Client: My target is the bacterial small ribosomal subunit protein bS20: MANTKSAAKRSRQSTIRHGRNSSILSALKNGQKKFRAAIAAGKLDEAKAEYVNVTSALDKAAKRGVIHQNSADRKKSVFNRALQPTKA

My starting design is an antibody Fv: VH: EVQLVQSGAEVKKPGSSVKVSCKASGGSFSNALYSWVRQAPGQGLEWMGVIFPLVEFTNYAQKFQGRVTITADESTSTAYMELSSLRSEDTAVYYCARQTFGFSAFDSWGQGTLVTVSS VL: NFMLTQPHSVSESPGKTVTISCTRSSGSIGSNYVQWYQQRPGSAPTTVIYENDKRASGVPDRFSGSIDSSSNSASLTISGLKTEDEADYYCQSMDSDTVTYVFGGGTKLTVL

This is the structural model for those sequences.
Amino acid sequence: MANTKSAAKRSRQSTIRHGRNSSILSALKNGQKKFRAAIAAGKLDEAKAEYVNVTSALDKAAKRGVIHQNSADRKKSVFNRALQPTKA
Amino acid sequence: EVQLVQSGAEVKKPGSSVKVSCKASGGSFSNALYSWVRQAPGQGLEWMGVIFPLVEFTNYAQKFQGRVTITADESTSTAYMELSSLRSEDTAVYYCARQTFGFSAFDSWGQGTLVTVSS
Amino acid sequence: NFMLTQPHSVSESPGKTVTISCTRSSGSIGSNYVQWYQQRPGSAPTTVIYENDKRASGVPDRFSGSIDSSSNSASLTISGLKTEDEADYYCQSMDSDTVTYVFGGGTKLTVL
Repeated sequence: MANTKSAAKRSRQSTIRHGRNSSILSALKNGQKKFRAAIAAGKLDEAKAEYVNVTSALDKAAKRGVIHQNSADRKKSVFNRALQPTKA
Repeated sequence: EVQLVQSGAEVKKPGSSVKVSCKASGGSFSNALYSWVRQAPGQGLEWMGVIFPLVEFTNYAQKFQGRVTITADESTSTAYMELSSLRSEDTAVYYCARQTFGFSAFDSWGQGTLVTVSS
Repeated sequence: NFMLTQPHSVSESPGKTVTISCTRSSGSIGSNYVQWYQQRPGSAPTTVIYENDKRASGVPDRFSGSIDSSSNSASLTISGLKTEDEADYYCQSMDSDTVTYVFGGGTKLTVL
């Protein structure tokens, strides 16, 4: 009987956590898609604006444990390099 | 100067697939975009698609959507183009073309790969 | 998406000047940079003009590029024509909204 009440609470919390994690991953996926397209098109101002959104989403996902911090740091580094135009 | 060396000529039957390679040397592989451009006999240049390996971006011309797959292997500095469900109209020279990121032009072209589709 | 239209062929004598046009079907010619490529028979294309009017490394200054918003077109101009300029020439631009590349149909230049 006590386990039934605890199981219902855990199930409710798991549903909320899953919904929140799925929303975070979707926002991250969409932000990365927009960034990649903008950078490939040479739209530097748009890419810079989207980079701010993507780095925020990566930080949020890492803070919540949805992705590893090392993965977030690696992606931010790669995307930041893509914002540096080739000199010449 | 970046050199692009493509795989050799191929003869294919209708309905099969072909995968052409494009190896880059003499520069940064990942910080460039690689397009595939084909040219049928006596015809003009036709863009097929692009890959930007650094950010894992690909895009295809609508005409080839669903039949073309462009990939890259950073460890071998090689881009690939695979075209499936081949038809006689796919007989062409296939070029890879490199665009240094931040520039608008294709600054290096492969030598071309003749793909002949015949029964 | 837009198309780029070029004349099928042009011809001119050595020492003269030729201009090859490249007309954009929709949207402004100035919205995206225009490149020009030279292709000799049996060879891969090479860049001659990039970003509307900039010559690629090693390209003689008798090659020049321009755009004209009133005719919605780009032009490749070759002065002091030499027999070695005989080639096919392609203009190219990018549709930045769809991240696609568009080539003109090509122009065969004959130097008579």

How does it sit on the target?

Consultant: It has no reliably modelled position, so its contacts cannot be assigned. All structures and binding effects here, however plausible, are predictions rather than measurements. Residues are numbered sequentially along each chain, not by an antibody scheme.

Client: The first trial swaps heavy-chain phenylalanine 57 to glutamine, in CDR-H2. Is binding diminished?

Consultant: Yes, predicted binding is diminished. The position may prefer a hydrophobic ring to a polar amide. The start remains the working design.

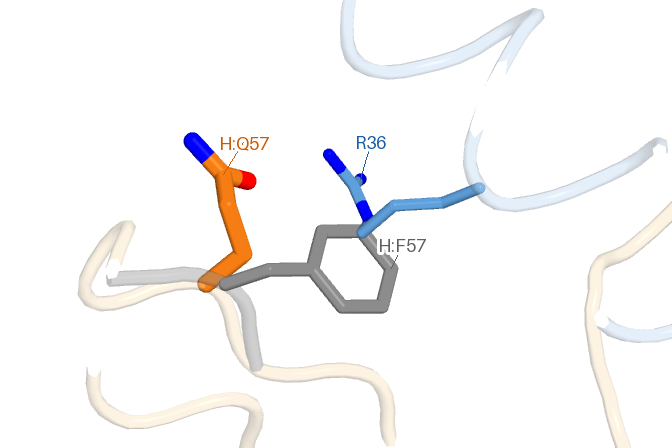
Heavy-chain phenylalanine 57 (gray) to glutamine (orange), with target Arg36 (blue) and the old binder laid onto the new pose. In every panel, a dashed line is a polar contact in that particular model; the text follows the consensus of the predictions, so the two can differ.

Client: Compared with the working design, does binding improve with heavy-chain leucine 33 to valine in CDR-H1, plus light-chain serine 96 to aspartate in CDR-L3?

Consultant: No, it is predicted to decline. One swap shortens a hydrophobic side chain and the other adds negative charge, and either could be responsible.

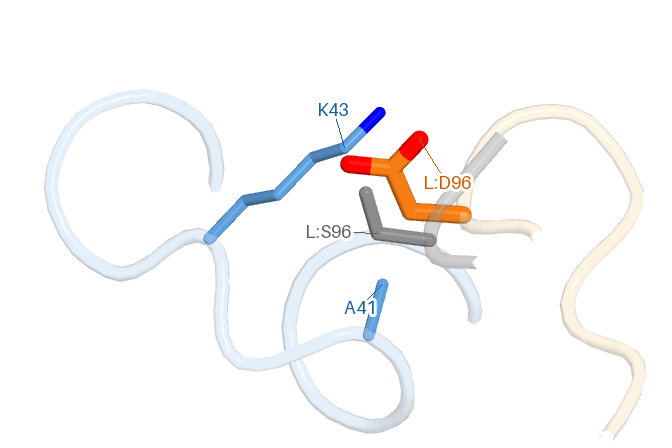
Light-chain serine 96 to aspartate, with target Ala41 and Lys43.

Client: Verdict on heavy-chain leucine 54 to phenylalanine, in CDR-H2?

Consultant: Detrimental, as modelled. A rigid ring may be harder to accommodate than leucine, though neither version has a dependable pose to show it.

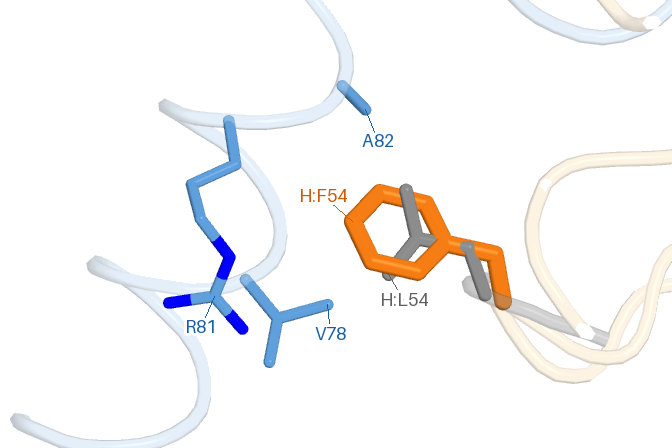
Heavy-chain leucine 54 to phenylalanine, with target Val78, Arg81 and Ala82.

Client: Is binding gained or reduced with heavy-chain leucine 33 to tryptophan?

Consultant: Reduced, in the prediction. Placement stays uncertain, but tryptophan may simply be too bulky here.

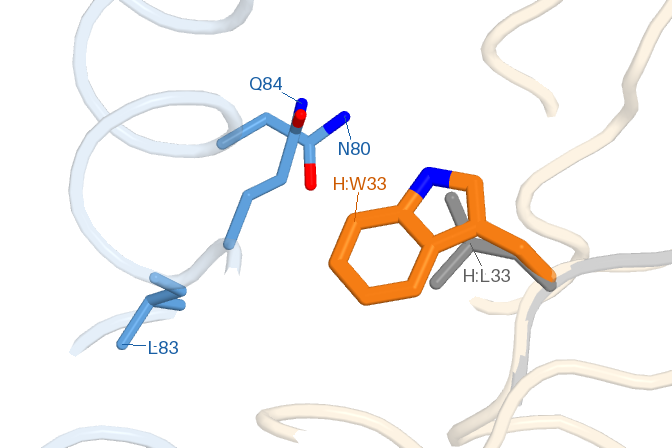
Heavy-chain leucine 33 to tryptophan, with target Asn80, Leu83 and Gln84, the old binder overlaid on the new pose.

Client: Is binding diminished by heavy-chain phenylalanine 52 to leucine with heavy-chain glutamate 56 to aspartate, both in CDR-H2?

Consultant: No, computed binding is about the same, and the pose is still unsettled. Both swaps preserve the side chain's general character, which may explain the tolerance. Neither is carried forward.

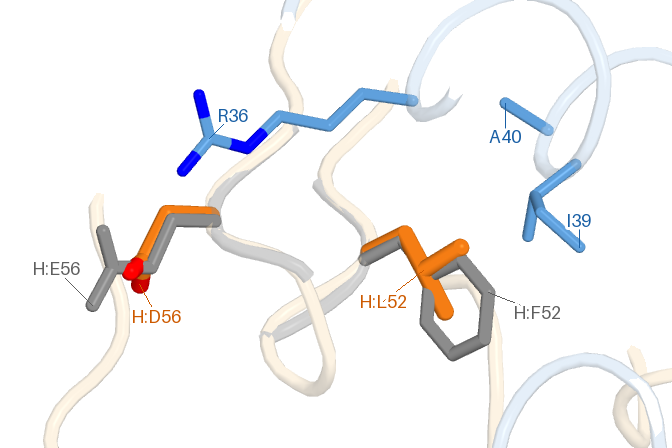
Heavy-chain phenylalanine 52 to leucine and glutamate 56 to aspartate, with target Arg36, Ile39 and Ala40.

Client: Does light-chain methionine 94 to tryptophan, in CDR-L3, improve on the working design?

Consultant: No, predicted binding declines. With no trustworthy contacts, I can only suggest that a broad ring fits less easily than a smaller hydrophobic side chain.

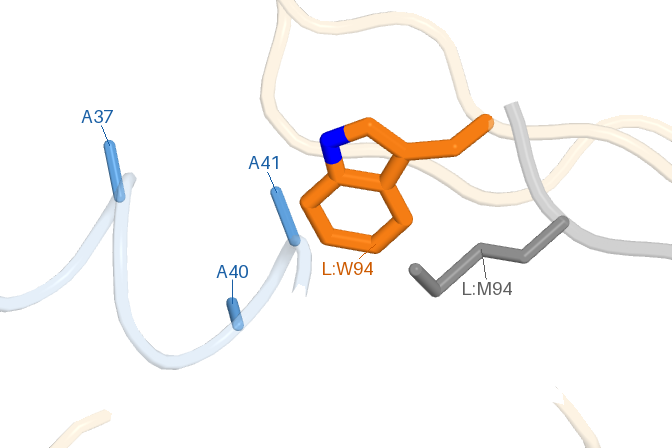
Light-chain methionine 94 to tryptophan, with target Ala37, Ala40 and Ala41.

Client: Verdict on heavy-chain phenylalanine 52 to arginine, together with light-chain valine 99 to aspartate in CDR-L3?

Consultant: Detrimental, by prediction. Both replace hydrophobic groups with charges, which are costly to bury, but there is no firm pose and their effects cannot be separated.

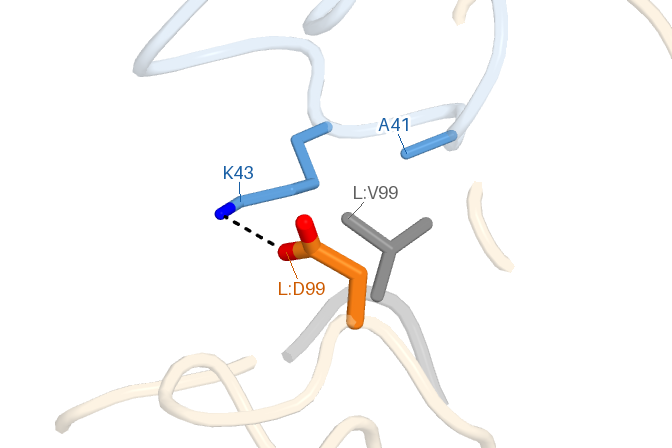
Light-chain valine 99 to aspartate, with target Ala41 and Lys43, the old binder overlaid on the new pose.

Client: Is binding gained or reduced with light-chain aspartate 97 to arginine, in CDR-L3?

Consultant: It is expected to be reduced. The target is rich in lysine and arginine, so added positive charge may be unwelcome, though no particular contact can be blamed.

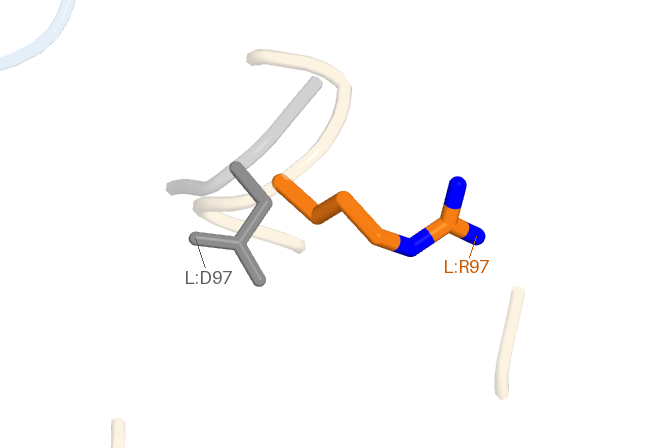
Light-chain aspartate 97 to arginine, the old binder overlaid on the new pose, with no target residue near enough to draw.

Client: Take heavy-chain phenylalanine 57 to methionine, with heavy-chain phenylalanine 101 to leucine in CDR-H3. Neither ring has an assignable partner. Is binding diminished?

Consultant: No, predicted binding is greatly enhanced, and the antibody takes a well-defined position. Heavy-chain Met57 rests against target Arg36, and heavy-chain Leu101 against target Ala82, both on helices. Shedding a bulky ring may let the loops settle, though this trial cannot say which swap matters. Both enter the working design.

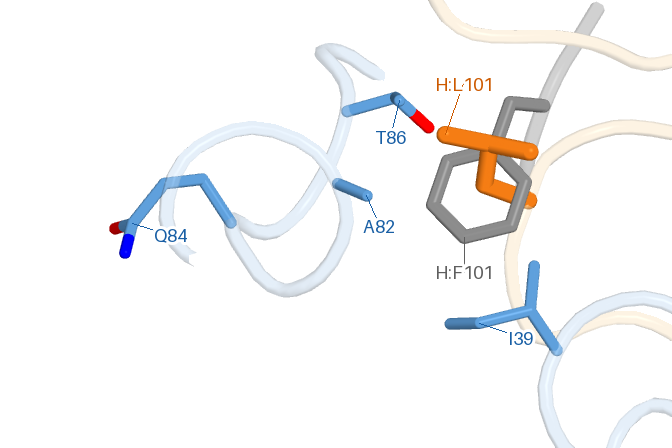
Heavy-chain phenylalanine 101 to leucine, with target Ile39, Ala82, Gln84 and Thr86.

Client: Heavy-chain Leu33 now lies against target Ala40. Does swapping leucine 33 to lysine improve on the working design?

Consultant: No, modelled binding declines sharply, and the defined pose is lost. Alanine's methyl group offers nothing to offset a buried charge, so leucine probably suits it much better.

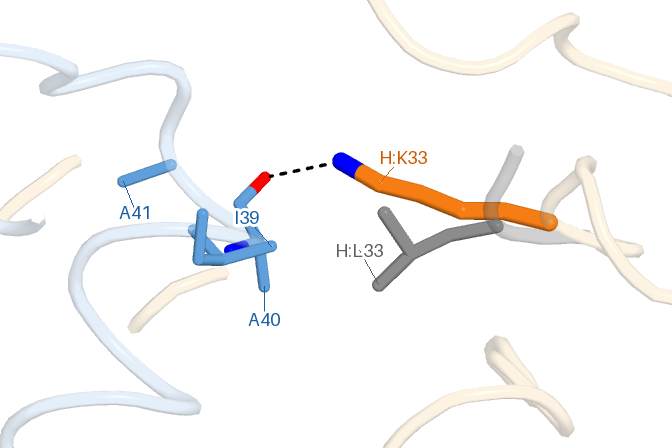
Heavy-chain leucine 33 to lysine, with target Ile39, Ala40 and Ala41.

Client: Heavy-chain Val55, in CDR-H2, contacts target Arg36 and Phe79. Verdict on valine 55 to leucine?

Consultant: Beneficial, as predicted. Leucine keeps both partners and also reaches target Phe35. Its extra carbon probably fills more of the hydrophobic space by the two target rings. The working design takes this swap.

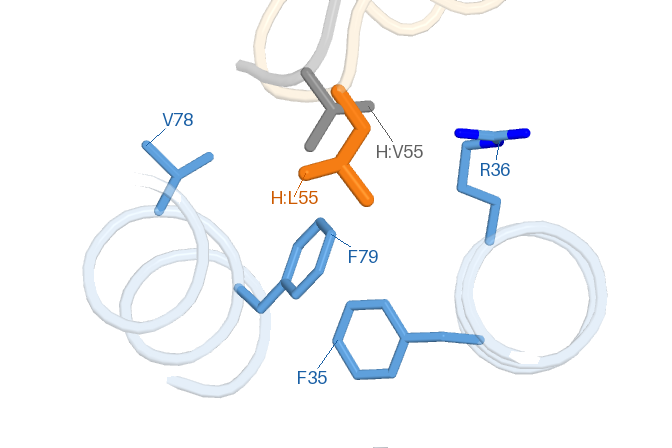
Heavy-chain valine 55 to leucine, with target Phe35, Arg36, Val78 and Phe79.

Client: Heavy-chain Leu54 sits against target Val78, Arg81 and Ala82. Is binding gained or reduced with leucine 54 to asparagine?

Consultant: Neither; the prediction is essentially unchanged. Asparagine keeps only Ala82. Heavy-chain Leu55, Thr100 and Leu101 lose target Arg36, Thr86 and Ala82 respectively, while heavy-chain Leu33, Phe52 and Leu101 pick up target Ile39, Ala82 and Leu44. The rearrangement may balance out. The swap is not kept.

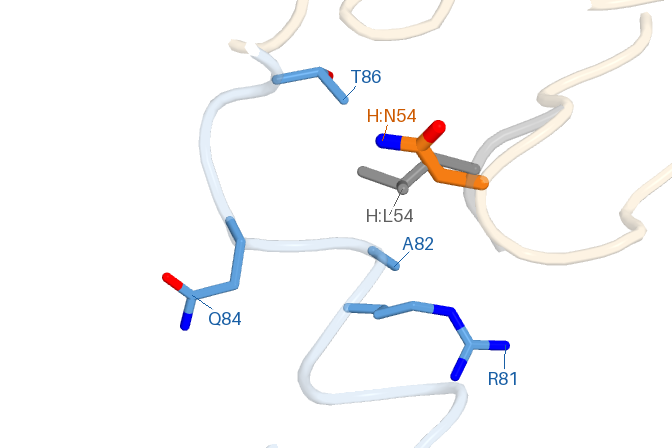
Heavy-chain leucine 54 to asparagine, with target Arg81, Ala82, Gln84 and Thr86, the old binder overlaid on the new pose.

Client: Heavy-chain Gln99, in CDR-H3, hydrogen-bonds to the backbone of target Ala40. Is binding diminished with glutamine 99 to phenylalanine?

Consultant: No, it is predicted to hold about level. The ring trades that bond for packing against target Ala40 and Gly42. Heavy-chain Asn31 gains hydrogen bonds to the backbone of target Arg81 and Gln84, heavy-chain Leu101 shifts from target Ala82 to Gly42, and heavy-chain Thr100 leaves target Thr86. Gains seem to offset losses, and glutamine stays.

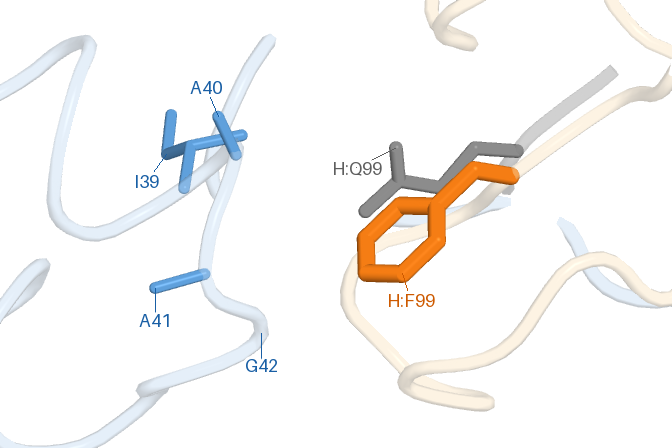
Heavy-chain glutamine 99 to phenylalanine, with target Ile39, Ala40, Ala41 and Gly42.

Client: Heavy-chain Gly102, in CDR-H3, only grazes target Ile39 and Gly42. Does glycine 102 to tyrosine improve on the working design?

Consultant: No, computed binding declines, although tyrosine reaches target Leu44 and Leu83. The contacts do not explain this. Perhaps the loop needs glycine's small size or backbone freedom.

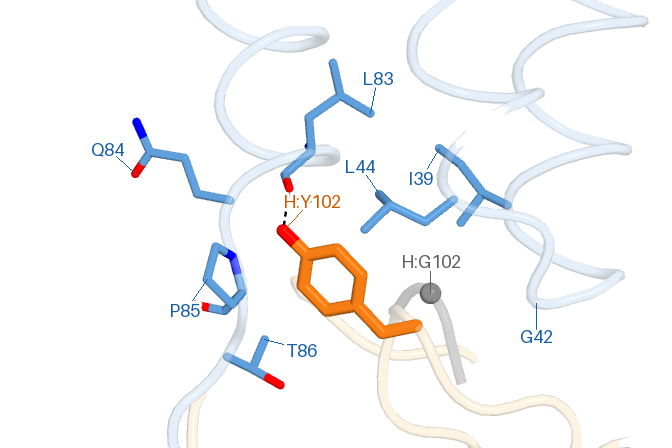
Heavy-chain glycine 102 to tyrosine, with target residues including Ile39, Gly42, Leu44 and Leu83.

Client: Heavy-chain Gly26, in CDR-H1, makes no lasting contact with the target. Verdict on glycine 26 to leucine?

Consultant: Neutral, as modelled. Leucine finds no consistent partner either, presumably because it lies outside the interface. Glycine stays.

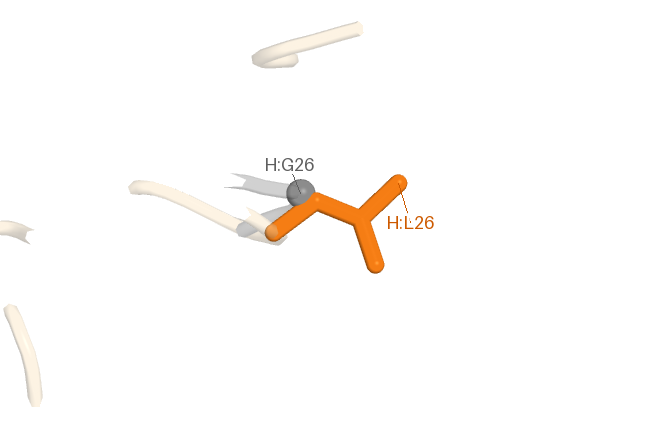
Heavy-chain glycine 26 to leucine, with no target residue near enough to draw.

Client: In CDR-H1, heavy-chain Asn31 brushes target Arg81 and Thr86, while heavy-chain Leu33 meets target Ala40. Is binding gained or reduced with asparagine 31 to glutamate plus leucine 33 to histidine?

Consultant: Greatly reduced, in the prediction. The glutamate lies against target Thr86 and hydrogen-bonds to it, but the histidine only skims target Ile39 and Ala40. Heavy-chain Phe52 gains target Ala40, and light-chain Tyr33 and Met94 gain target Lys43 and Ala37, while heavy-chain Leu55 and Thr100 lose target Phe35 and Thr86. Losing leucine's hydrophobic fit would agree with the other trials at heavy-chain 33, but the glutamate may share the blame.

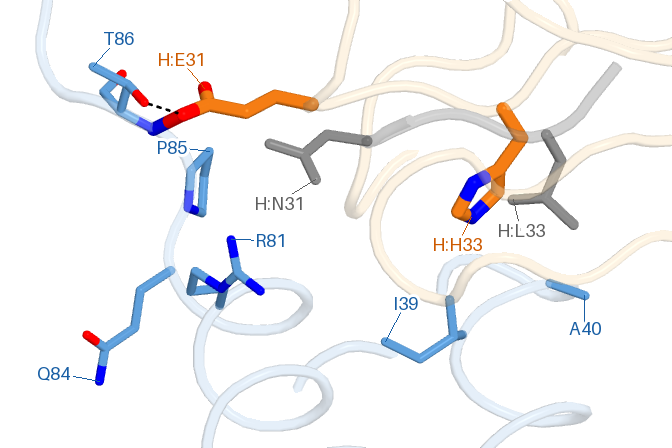
Heavy-chain asparagine 31 to glutamate and leucine 33 to histidine, with target residues including Ile39, Ala40, Arg81 and Thr86.

Client: Light-chain Met94 covers target Ala40 and Ala41. Is binding diminished with methionine 94 to isoleucine?

Consultant: No, expected binding is much the same, and isoleucine covers both alanines too. Given the earlier tryptophan result, a medium-sized hydrophobic side chain seems to be what fits. Methionine stays.

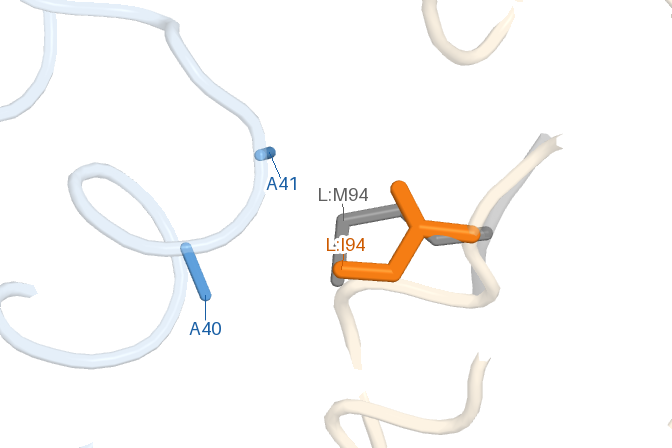
Light-chain methionine 94 to isoleucine, with target Ala40 and Ala41.

Client: Heavy-chain Met57 leans on target Arg36. Does methionine 57 to phenylalanine, restoring the starting residue, improve on the working design?

Consultant: Yes, predicted binding improves, and the swap is kept. The ring also rests on target Arg36, now joined by heavy-chain Phe52. Light-chain Val99 moves from target Ala37 to Ala40, and heavy-chain Thr100 loses target Thr86. An aromatic face probably suits arginine's flat, charged end better than methionine or glutamine does. This suggests that heavy-chain Leu101 drove the earlier paired gain, though that swap never appears alone.

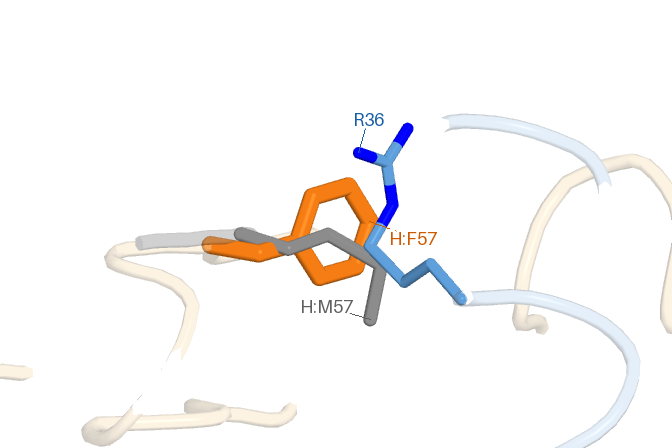
Heavy-chain methionine 57 to phenylalanine, with target Arg36.

Client: Which design is best overall?

Consultant: The predictions favor this one: VH: EVQLVQSGAEVKKPGSSVKVSCKASGGSFSNALYSWVRQAPGQGLEWMGVIFPLLEFTNYAQKFQGRVTITADESTSTAYMELSSLRSEDTAVYYCARQTLGFSAFDSWGQGTLVTVSS VL: NFMLTQPHSVSESPGKTVTISCTRSSGSIGSNYVQWYQQRPGSAPTTVIYENDKRASGVPDRFSGSIDSSSNSASLTISGLKTEDEADYYCQSMDSDTVTYVFGGGTKLTVL

It differs from the start by heavy-chain valine 55 to leucine and heavy-chain phenylalanine 101 to leucine. Its predicted binding is far better, and its interface is confidently modelled.

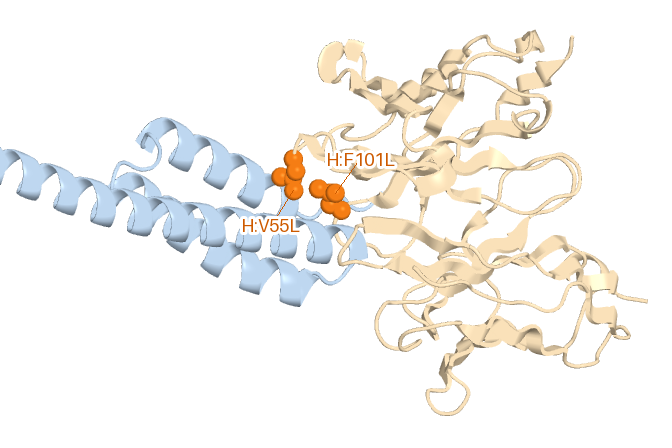
The whole final complex, with the target pale blue, the binder pale orange and the side chains that differ from the start as orange spheres.

Client: What does this target want from a binder?

Consultant: The predictions favor well-sized hydrophobic side chains against its helices. That means heavy-chain leucines at 33 against target Ala40, at 55 against target Phe35, Arg36 and Phe79, and at 101 against target Ile39 and Ala82. Target Arg36 favors an aromatic ring at heavy-chain 57, with heavy-chain Phe52 alongside. Target Ala40 and Ala41 accept methionine or isoleucine at light-chain 94, and light-chain Val99 adds to that patch.

On the target's loops, heavy-chain Asn31 and Phe103 meet Thr86 and Lys87, while light-chain Asn32 and the backbone of light-chain Ser31 hydrogen-bond to target Lys43. There is some latitude at heavy-chain 54, which takes leucine or asparagine, and heavy-chain 99, which takes glutamine or phenylalanine.

The predictions argue against replacing heavy-chain Leu33, especially with a charge, and against arginine at light-chain 97. They also disfavor large rings at heavy-chain 33, 54, 102 and probably 101, and at light-chain 94. Added contacts alone do not ensure better predicted binding; the side chain has to suit the space.